Target, a YlbF family regulator from Gemmatimonadota: MLEDKANELGRLIGQSPEYQGLKRTSDALNDDREAVALLQRMEKLRGEAQQLIQRGENPTEEMEKQLDELLEKIQQQSVYQRAVAAQENFDKLMLRVNQWIMDGMKKGAASPIITLS

Starting binder, a nanobody (VHH): QVQLVESGGGLVQAGGSLRLSCAASGFTIGIYTMGWYRQAPGKQRELVAAIFLRGSTDYADFVEGRFTISRGNAKNTVYLQMNSLSVEDTAVYYCATIGGFISFDYQDYWGQGTQVTVSS

The predicted pose of the binder on its target:
């Protein structure tokens, strides 16, 4: 019973415009060679900055400038803009779903049959 | 190796302010929706604030304009500025990921938490 309801919720989420938009825009982003290259460069540079932080150092001023430039470049890509917007919409849906589950648990804990336990 | 480490908690008098920090390692926070949660003893963990990929924010109703979430991408750090604190804000505060930009395998990453105690 609980598993069936959880699977039903998952199917409804998967059918949502938010999830479908995320899938579509993520696929388009991953097919765009320029966008992928920019993201890979950002991730590599951030990894290098993280290594400095782990050693108790700060990222260099040059690293911060390079990250800002890469961010500016990727933000100009329409494929990136669409993917980020879709991700945000999906994240907002999932936060609402999580709140609905939390509310349901509170109602379940207040069940009138608790006198049987 | 993925880690989130909170800092900046402590003891503060009612009406006071604290600034929490959450340093991330092993991943880039700029491609995740990030959140602050709190849990008081005997209560459920609850969302306090979220910052989305494009920088928009959402706050729990109980925040009532007193807290501000922000992000420093170069330092890979999420912040929570907490003003006008009251005794009801006493809790362990956790930093967490809410969603990942390029991951279809959702895995929530959580910090160990930082204690905030507000005395009257």
């Amino acid at each position: 019973m609980l598993e069936d309801k959880a699977n039903e919720l998952g199917r409804l989420i998967g059918q949502s415009p938010e999830y479908q938009g995320l899938k579509r825009t993520s696929d388009a982003l991953n097919d765009d060679r320029e966008a992928v290259a920019l993201l890979q460069r950002m991730e590599k540079l951030r990894g290098e900055a993280q290594q400095l932080i782990q050693r108790g150092e700060n990222p260099t001023e040059e690293m911060e400038k390079q990250l800002d430039e890469l961010l500016e470049k990727i933000q100009q890509q329409s494929v990136y803009q669409r993917a980020v917007a879709a991700q945000e919409n999906f994240d907002k849906l999932m936060l609402r779903v999580n709140q609905w589950i939390m509310d349901g648990m509170k109602k379940g804990a207040a069940s009138p049959i608790i006198t049987l336990s | 190796q993925v880690q989130l480490v909170e800092s900046g908690g402590g003891l503060v008098q009612a009406g006071g302010s604290l600034r929490l920090s959450c340093a991330a390692s092993g991943f880039t926070i700029g491609i995740y929706t990030m959140g602050w949660y709190r849990q008081a003893p005997g209560k459920q963990r609850e969302l306090v604030a979220a910052i989305f990929l494009r920088g928009s924010t959402d706050y729990a109703d109980f925040v009532e304009g007193r807290f501000t979430i922000s992000r420093g991408n170069a330092k890979n750090t999420v912040y929570l500025q907490m003003n006008s604190l009251s005794v009801e804000d006493t809790a362990v505060y956790y930093c967490a990921t809410i969603g990942g930009f390029i991951s279809f395998d959702y895995q929530d990453y959580w910090g160990q938490g930082t204690q905030v105690t507000v005395s009257s």

The site was largely helical, centred on the stretch of the target from Y80 to L95, where hydrophobic side chains are interspersed with the polar Q87 and the acidic E88 and D91. All three binding loops of the nanobody (CDR1, CDR2 and CDR3) met this stretch, and framework residues touched the target farther out. Every structure described here, and every gain, loss or lack of change, was estimated by computation rather than measured. Residues are numbered sequentially along each chain, not by an antibody convention. Each variant was built on and compared with the baseline, the best design up to that point.

G99→K, in CDR3, was predicted to destabilize the complex. The glycine had only grazed target D91, and with lysine in its place the binder could not be positioned reliably. Although lysine could in principle pair with aspartate, the loop may have lacked room for a long side chain or needed the backbone freedom of glycine.

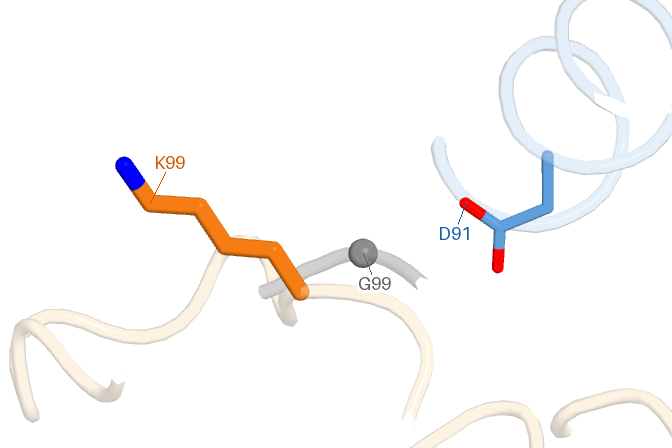
G99→K beside target D91, with the old side chain in gray, the new one in orange and target residues in blue. These views use one predicted model apiece and draw its polar contacts as dashes; the discussion ignores those that don't recur across predictions.

With T33→N, in CDR1, the modelled interaction became much weaker. The threonine had both hydrogen-bonded to target D91 and rested against it, whereas the variant had no dependable binding mode. Asparagine can also donate hydrogen bonds, so the reach and geometry of the threonine hydroxyl probably mattered more than polarity alone.

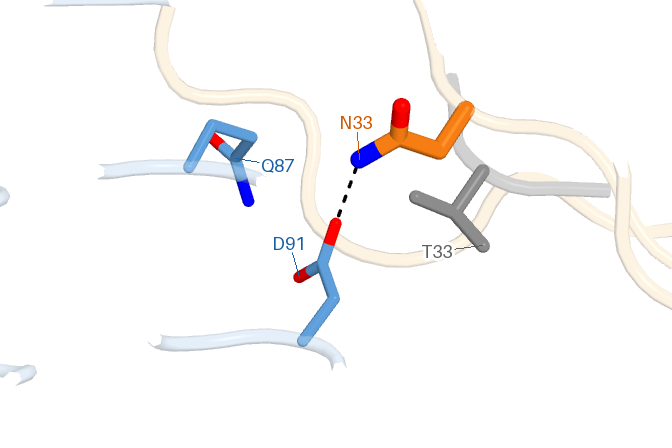
T33→N, shown with target Q87 and D91.

T33→I was predicted to destabilize the complex severely, and the binder's placement again became uncertain. Isoleucine keeps the branched shape of threonine but is larger and has no hydroxyl to offer target D91. Together, the two substitutions suggested that this position needed a side chain both compact and able to hydrogen-bond.

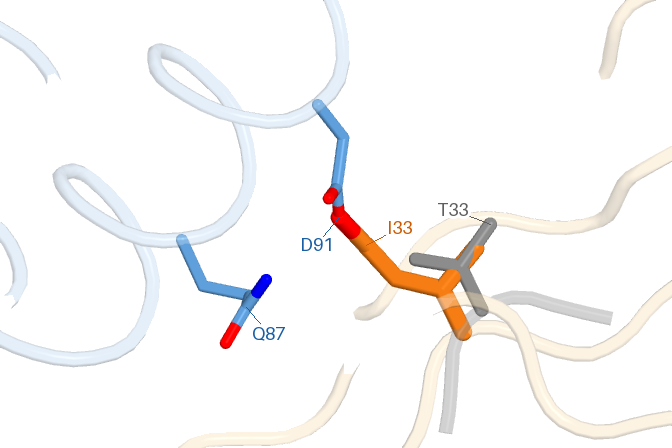
T33→I near target Q87 and D91.

The combination F27→L + G99→K + G100→V weakened the modelled interaction. In the baseline, F27 of CDR1 had brushed target Q50, while the two CDR3 glycines lay at the edge of contact with target D91 and Q87, respectively. The variant gave no trustworthy structure from which to read new contacts. G99→K had been unfavorable alone, and the effects of the other two mutations could not be separated from it.

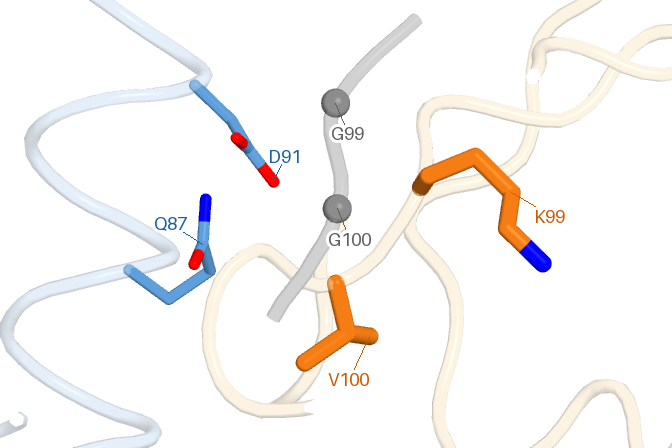
G99→K and G100→V with target Q87 and D91.

I102→L, in CDR3, was predicted to stabilize the complex and was carried forward as the new baseline. The isoleucine had made no consistent contact with the target. Leucine settled against target L29, and its backbone formed a hydrogen bond with target Q87. Since the two side chains are isomers, the gain probably came from shape: branching farther from the backbone may have let the loop sit closer to the helices.

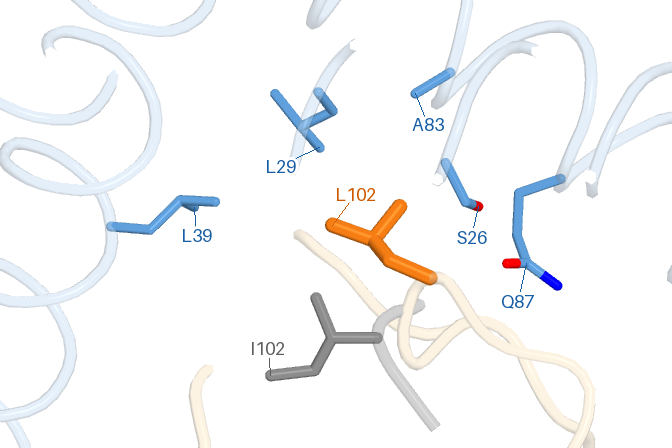
I102→L among target S26, L29, L39, A83 and Q87.

At the next CDR3 position, S103→N made the modelled interaction weaker. Serine had lightly touched target L22 and Q87, but asparagine held no steady contact, and the neighboring binder residue F104 lost its packing against target F90. The larger side chain may have disturbed the loop enough to break that aromatic contact.

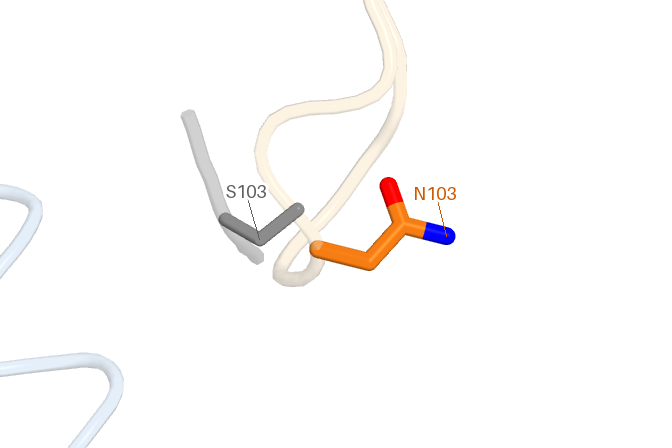
S103→N, with no target residue near enough to be drawn.

T28→S + L53→P + F104→Q was predicted to destabilize the complex. In CDR1, S28 formed hydrogen bonds with target E43 and R46 where threonine had leaned on R46, and the backbone of binder F27 also bonded to that arginine. In CDR2, proline kept the leucine's contact with target V84 but not with Q87. Binder F101 gained packing against target Q87, while binder L102 lost its backbone bond to it. The most extensive loss was in CDR3, where F104 had nestled among target Y19, L22, K23 and F90, and glutamine merely skimmed target N30. This lost nonpolar packing plausibly outweighed the new hydrogen bonds, although no mutation was tested alone.

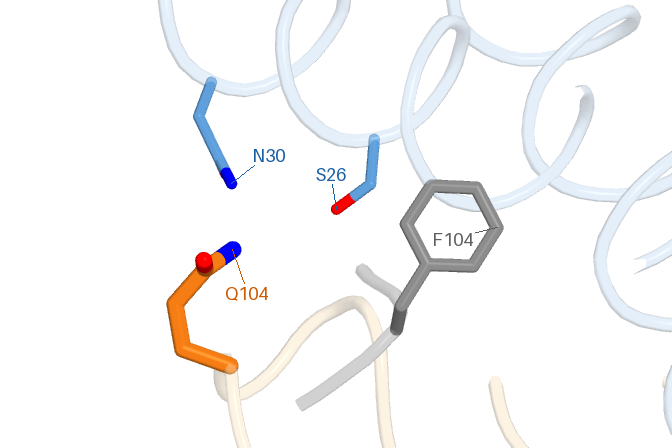
F104→Q with target S26 and N30, the old binder overlaid on the new pose.

The modelled interaction weakened sharply with T28→V + F52→P + S56→G, and no reliable bound arrangement emerged. Binder T28 had rested on target R46. In CDR2, F52 had lain across target E88, D91, K92 and L95, and S56 had hydrogen-bonded to target E88. The variant removed both the ring and the hydroxyl from CDR2 and may have reshaped its backbone, but the damage could not be assigned to one mutation.

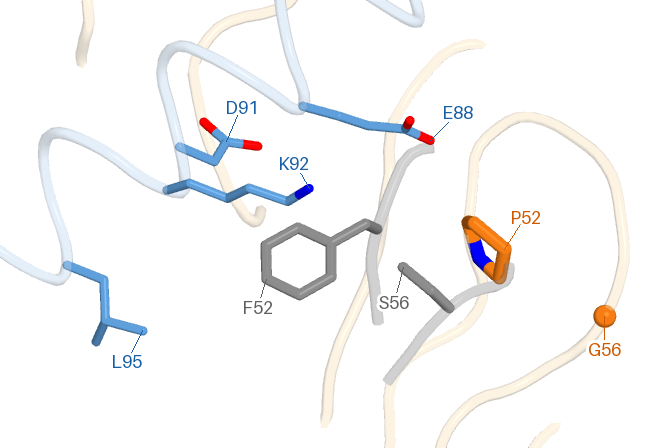
F52→P and S56→G with target E88, D91, K92 and L95.

G100→R, in CDR3, was predicted to stabilize the complex greatly and joined I102→L in the baseline. Glycine had made only glancing contact with target Q87 and D91. The arginine hydrogen-bonded to target Q87 through its backbone, and the adjacent binder F101 gained packing against target A83 and Q87, suggesting a better-seated loop. A positive charge may also suit this acidic region, but no salt bridge appeared at this position, so the contacts left the side chain's own role unexplained.

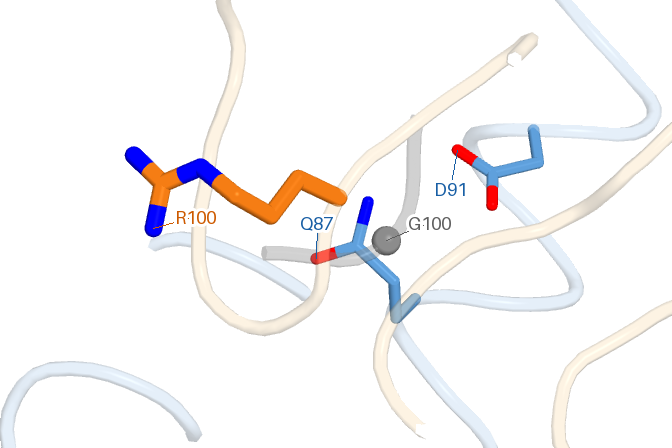
G100→R beside target Q87 and D91.

With T28→S + I31→S + L53→I, the modelled interaction grew stronger, and all three mutations entered the baseline. In CDR1, S28 lay against target R46 as threonine had, while S31 lightly touched target E43 and R46 where isoleucine had grazed only R46. In CDR2, I53 retained the contact with target V84 but gave up the one with Q87, and binder T33 ceased to pack against target D91 while keeping its hydrogen bond. These contacts did not explain the gain. One possibility is that serine better suited a largely exposed position 31.

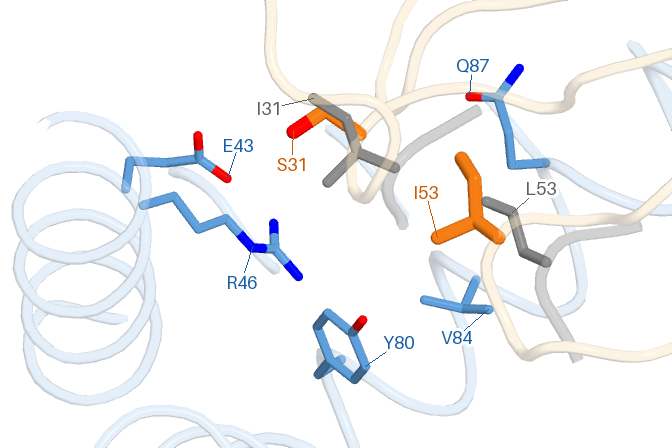
L53→I and I31→S with target E43, R46, Y80, V84 and Q87.

A large destabilization was predicted for S103→F. In the baseline, this CDR3 serine now made a backbone hydrogen bond to target Q87. Phenylalanine instead lay against target K23, and the binder shifted. Binder T33, I53 and R54 gained contacts with target D91, Q87 and E88, respectively, but binder F101 left target L29. In the framework, Q44 lost its hydrogen bond to the backbone of target M102, and A74 parted from target E64. As with asparagine, a side chain larger than serine appeared to fit poorly here.

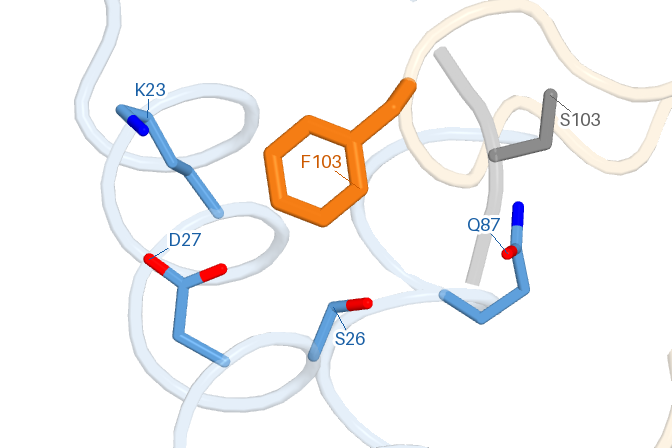
S103→F with target K23, S26, D27 and Q87.

F52→H, in CDR2, weakened the modelled interaction. Histidine preserved the packing against target E88 and K92 but lost the phenylalanine's contact with target D91. Although all three target residues are charged, their side chains include nonpolar carbon segments, which the larger, more hydrophobic phenyl ring probably covered better.

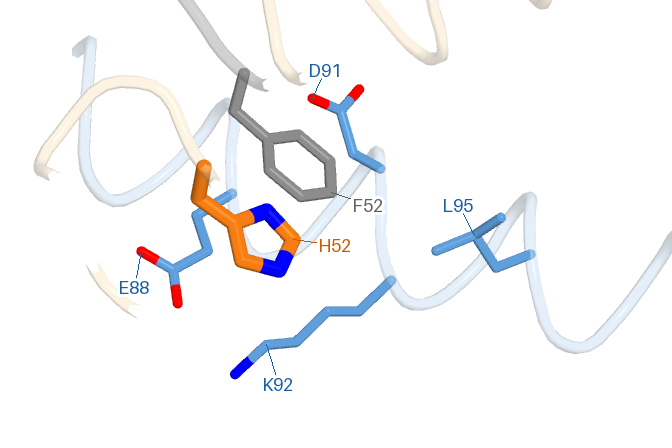
F52→H alongside target E88, D91, K92 and L95.

The CDR3 variant R100→L + L102→Q + F104→T was predicted to destabilize the complex heavily and could not be placed on the target with confidence. Binder R100 and L102 had both made backbone hydrogen bonds to target Q87. The leucine had also contacted target S26 and L29, and binder F104 had covered target Y19, L22, K23 and F90. Placing polar side chains on these largely nonpolar patches was a likely cause, though loss of the arginine may also have contributed.

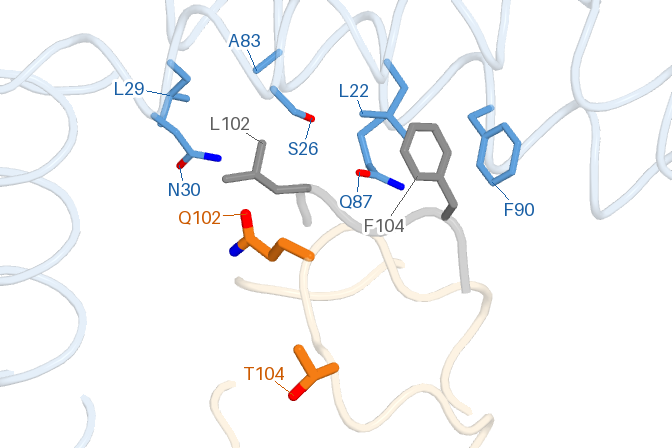
L102→Q and F104→T, overlaid on the earlier design's pose, with target L22, S26, L29, N30, A83, Q87 and F90.

S28→Y, in CDR1, left the modelled interaction essentially unchanged and was not carried forward. Tyrosine kept the serine's packing against target R46 and added a hydrogen bond to it. Elsewhere, binder A74 lost contact with target E64, and binder F101 with target L39. The position accommodated a much larger side chain, but the local gain may have been offset by those losses.

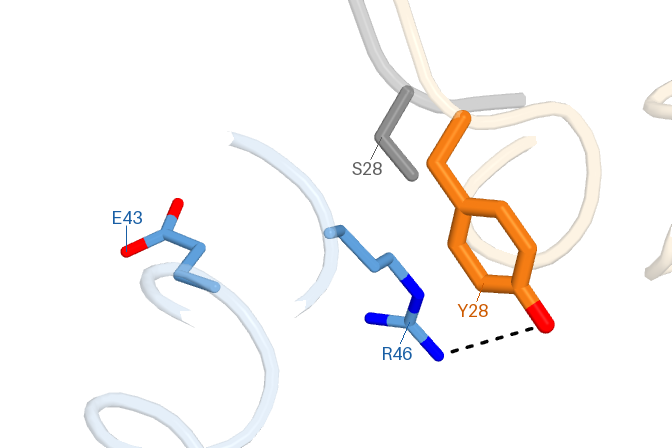
S28→Y near target E43 and R46.

Y32→F + I98→S + R100→S made the modelled interaction far weaker. Neither aromatic residue at CDR1 position 32 engaged the target steadily. In CDR3, I98 had packed against target L95 and R100 had made its backbone bond to target Q87, whereas the serines only brushed target D91 and Q87, respectively. Binder F101 also lost target L39 and Q87, and framework Q44 lost its bond to target M102. New contacts from binder T33, I53 and R54 to the central helix did not compensate. The CDR3 mutations were the likelier causes, though neither was isolated.

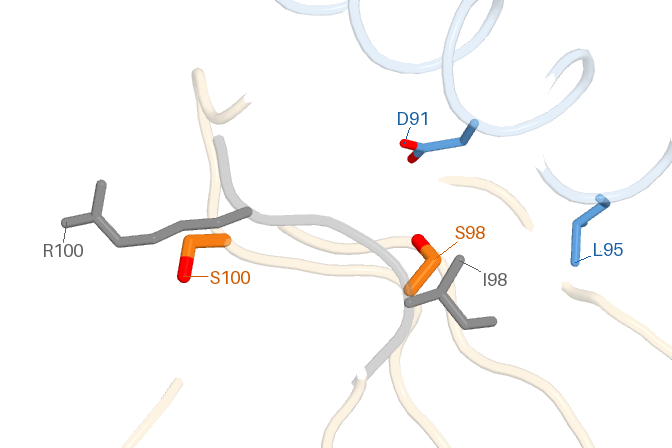
I98→S and R100→S with target D91 and L95.

G30→E + T33→N + G99→R was predicted to destabilize the complex strongly, leaving the binding mode unresolved. Binder G30 in CDR1 and G99 in CDR3 had been in marginal contact with target R46 and D91, respectively, and binder T33 had hydrogen-bonded to that aspartate. The new charges were complementary to their target neighbors but did not rescue a variant containing T33→N, which had caused a large predicted loss by itself.

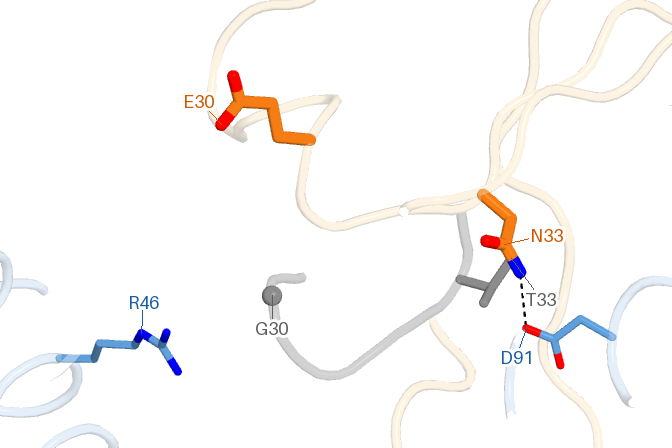
T33→N and G30→E with target R46 and D91.

The best design overall carried T28→S + I31→S + L53→I + G100→R + I102→L. Its interface was predicted with confidence, and its modelled interaction was much stronger than that of the starting nanobody.

Final binder: QVQLVESGGGLVQAGGSLRLSCAASGFSIGSYTMGWYRQAPGKQRELVAAIFIRGSTDYADFVEGRFTISRGNAKNTVYLQMNSLSVEDTAVYYCATIGRFLSFDYQDYWGQGTQVTVSS

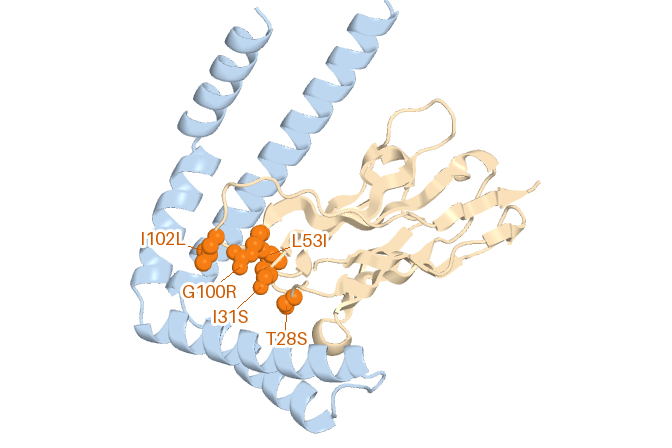
The whole final complex, with the target in pale blue, the binder in pale orange and side chains that differ from the start as orange spheres.

Taken together, the predictions favored a binder whose CDR3 backbone hydrogen-bonded to target Q87 at positions 100, 102 and 103, with arginine preferred over glycine at 100 and a small serine at 103. Hydrophobic side chains surrounded these bonds: binder I98 on target L95, binder F101 among target L29, L39, Y80, A83 and V84, leucine rather than isoleucine at binder position 102 against target L29, and binder F104 on the patch around target Y19 and F90.

Along the acidic face of the central helix, the predictions favored the compact hydroxyl of binder T33 for target D91 and a phenyl ring at binder position 52. The final model also paired target E88 with binder R54 through a salt bridge and binder S56 through a hydrogen bond, while binder I53 covered target V84, though none of these was varied alone. Binder Y106 and framework Q44, L47, A74 and N76 completed the interface, and binder position 28 accepted either serine or tyrosine beside target R46. The predictions argued against long, positively charged replacements for binder G99, larger residues at binder positions 33 and 103, and, on the evidence of combined mutations, polar substitutes for the hydrophobic residues at 98, 102 and 104 or prolines in CDR2.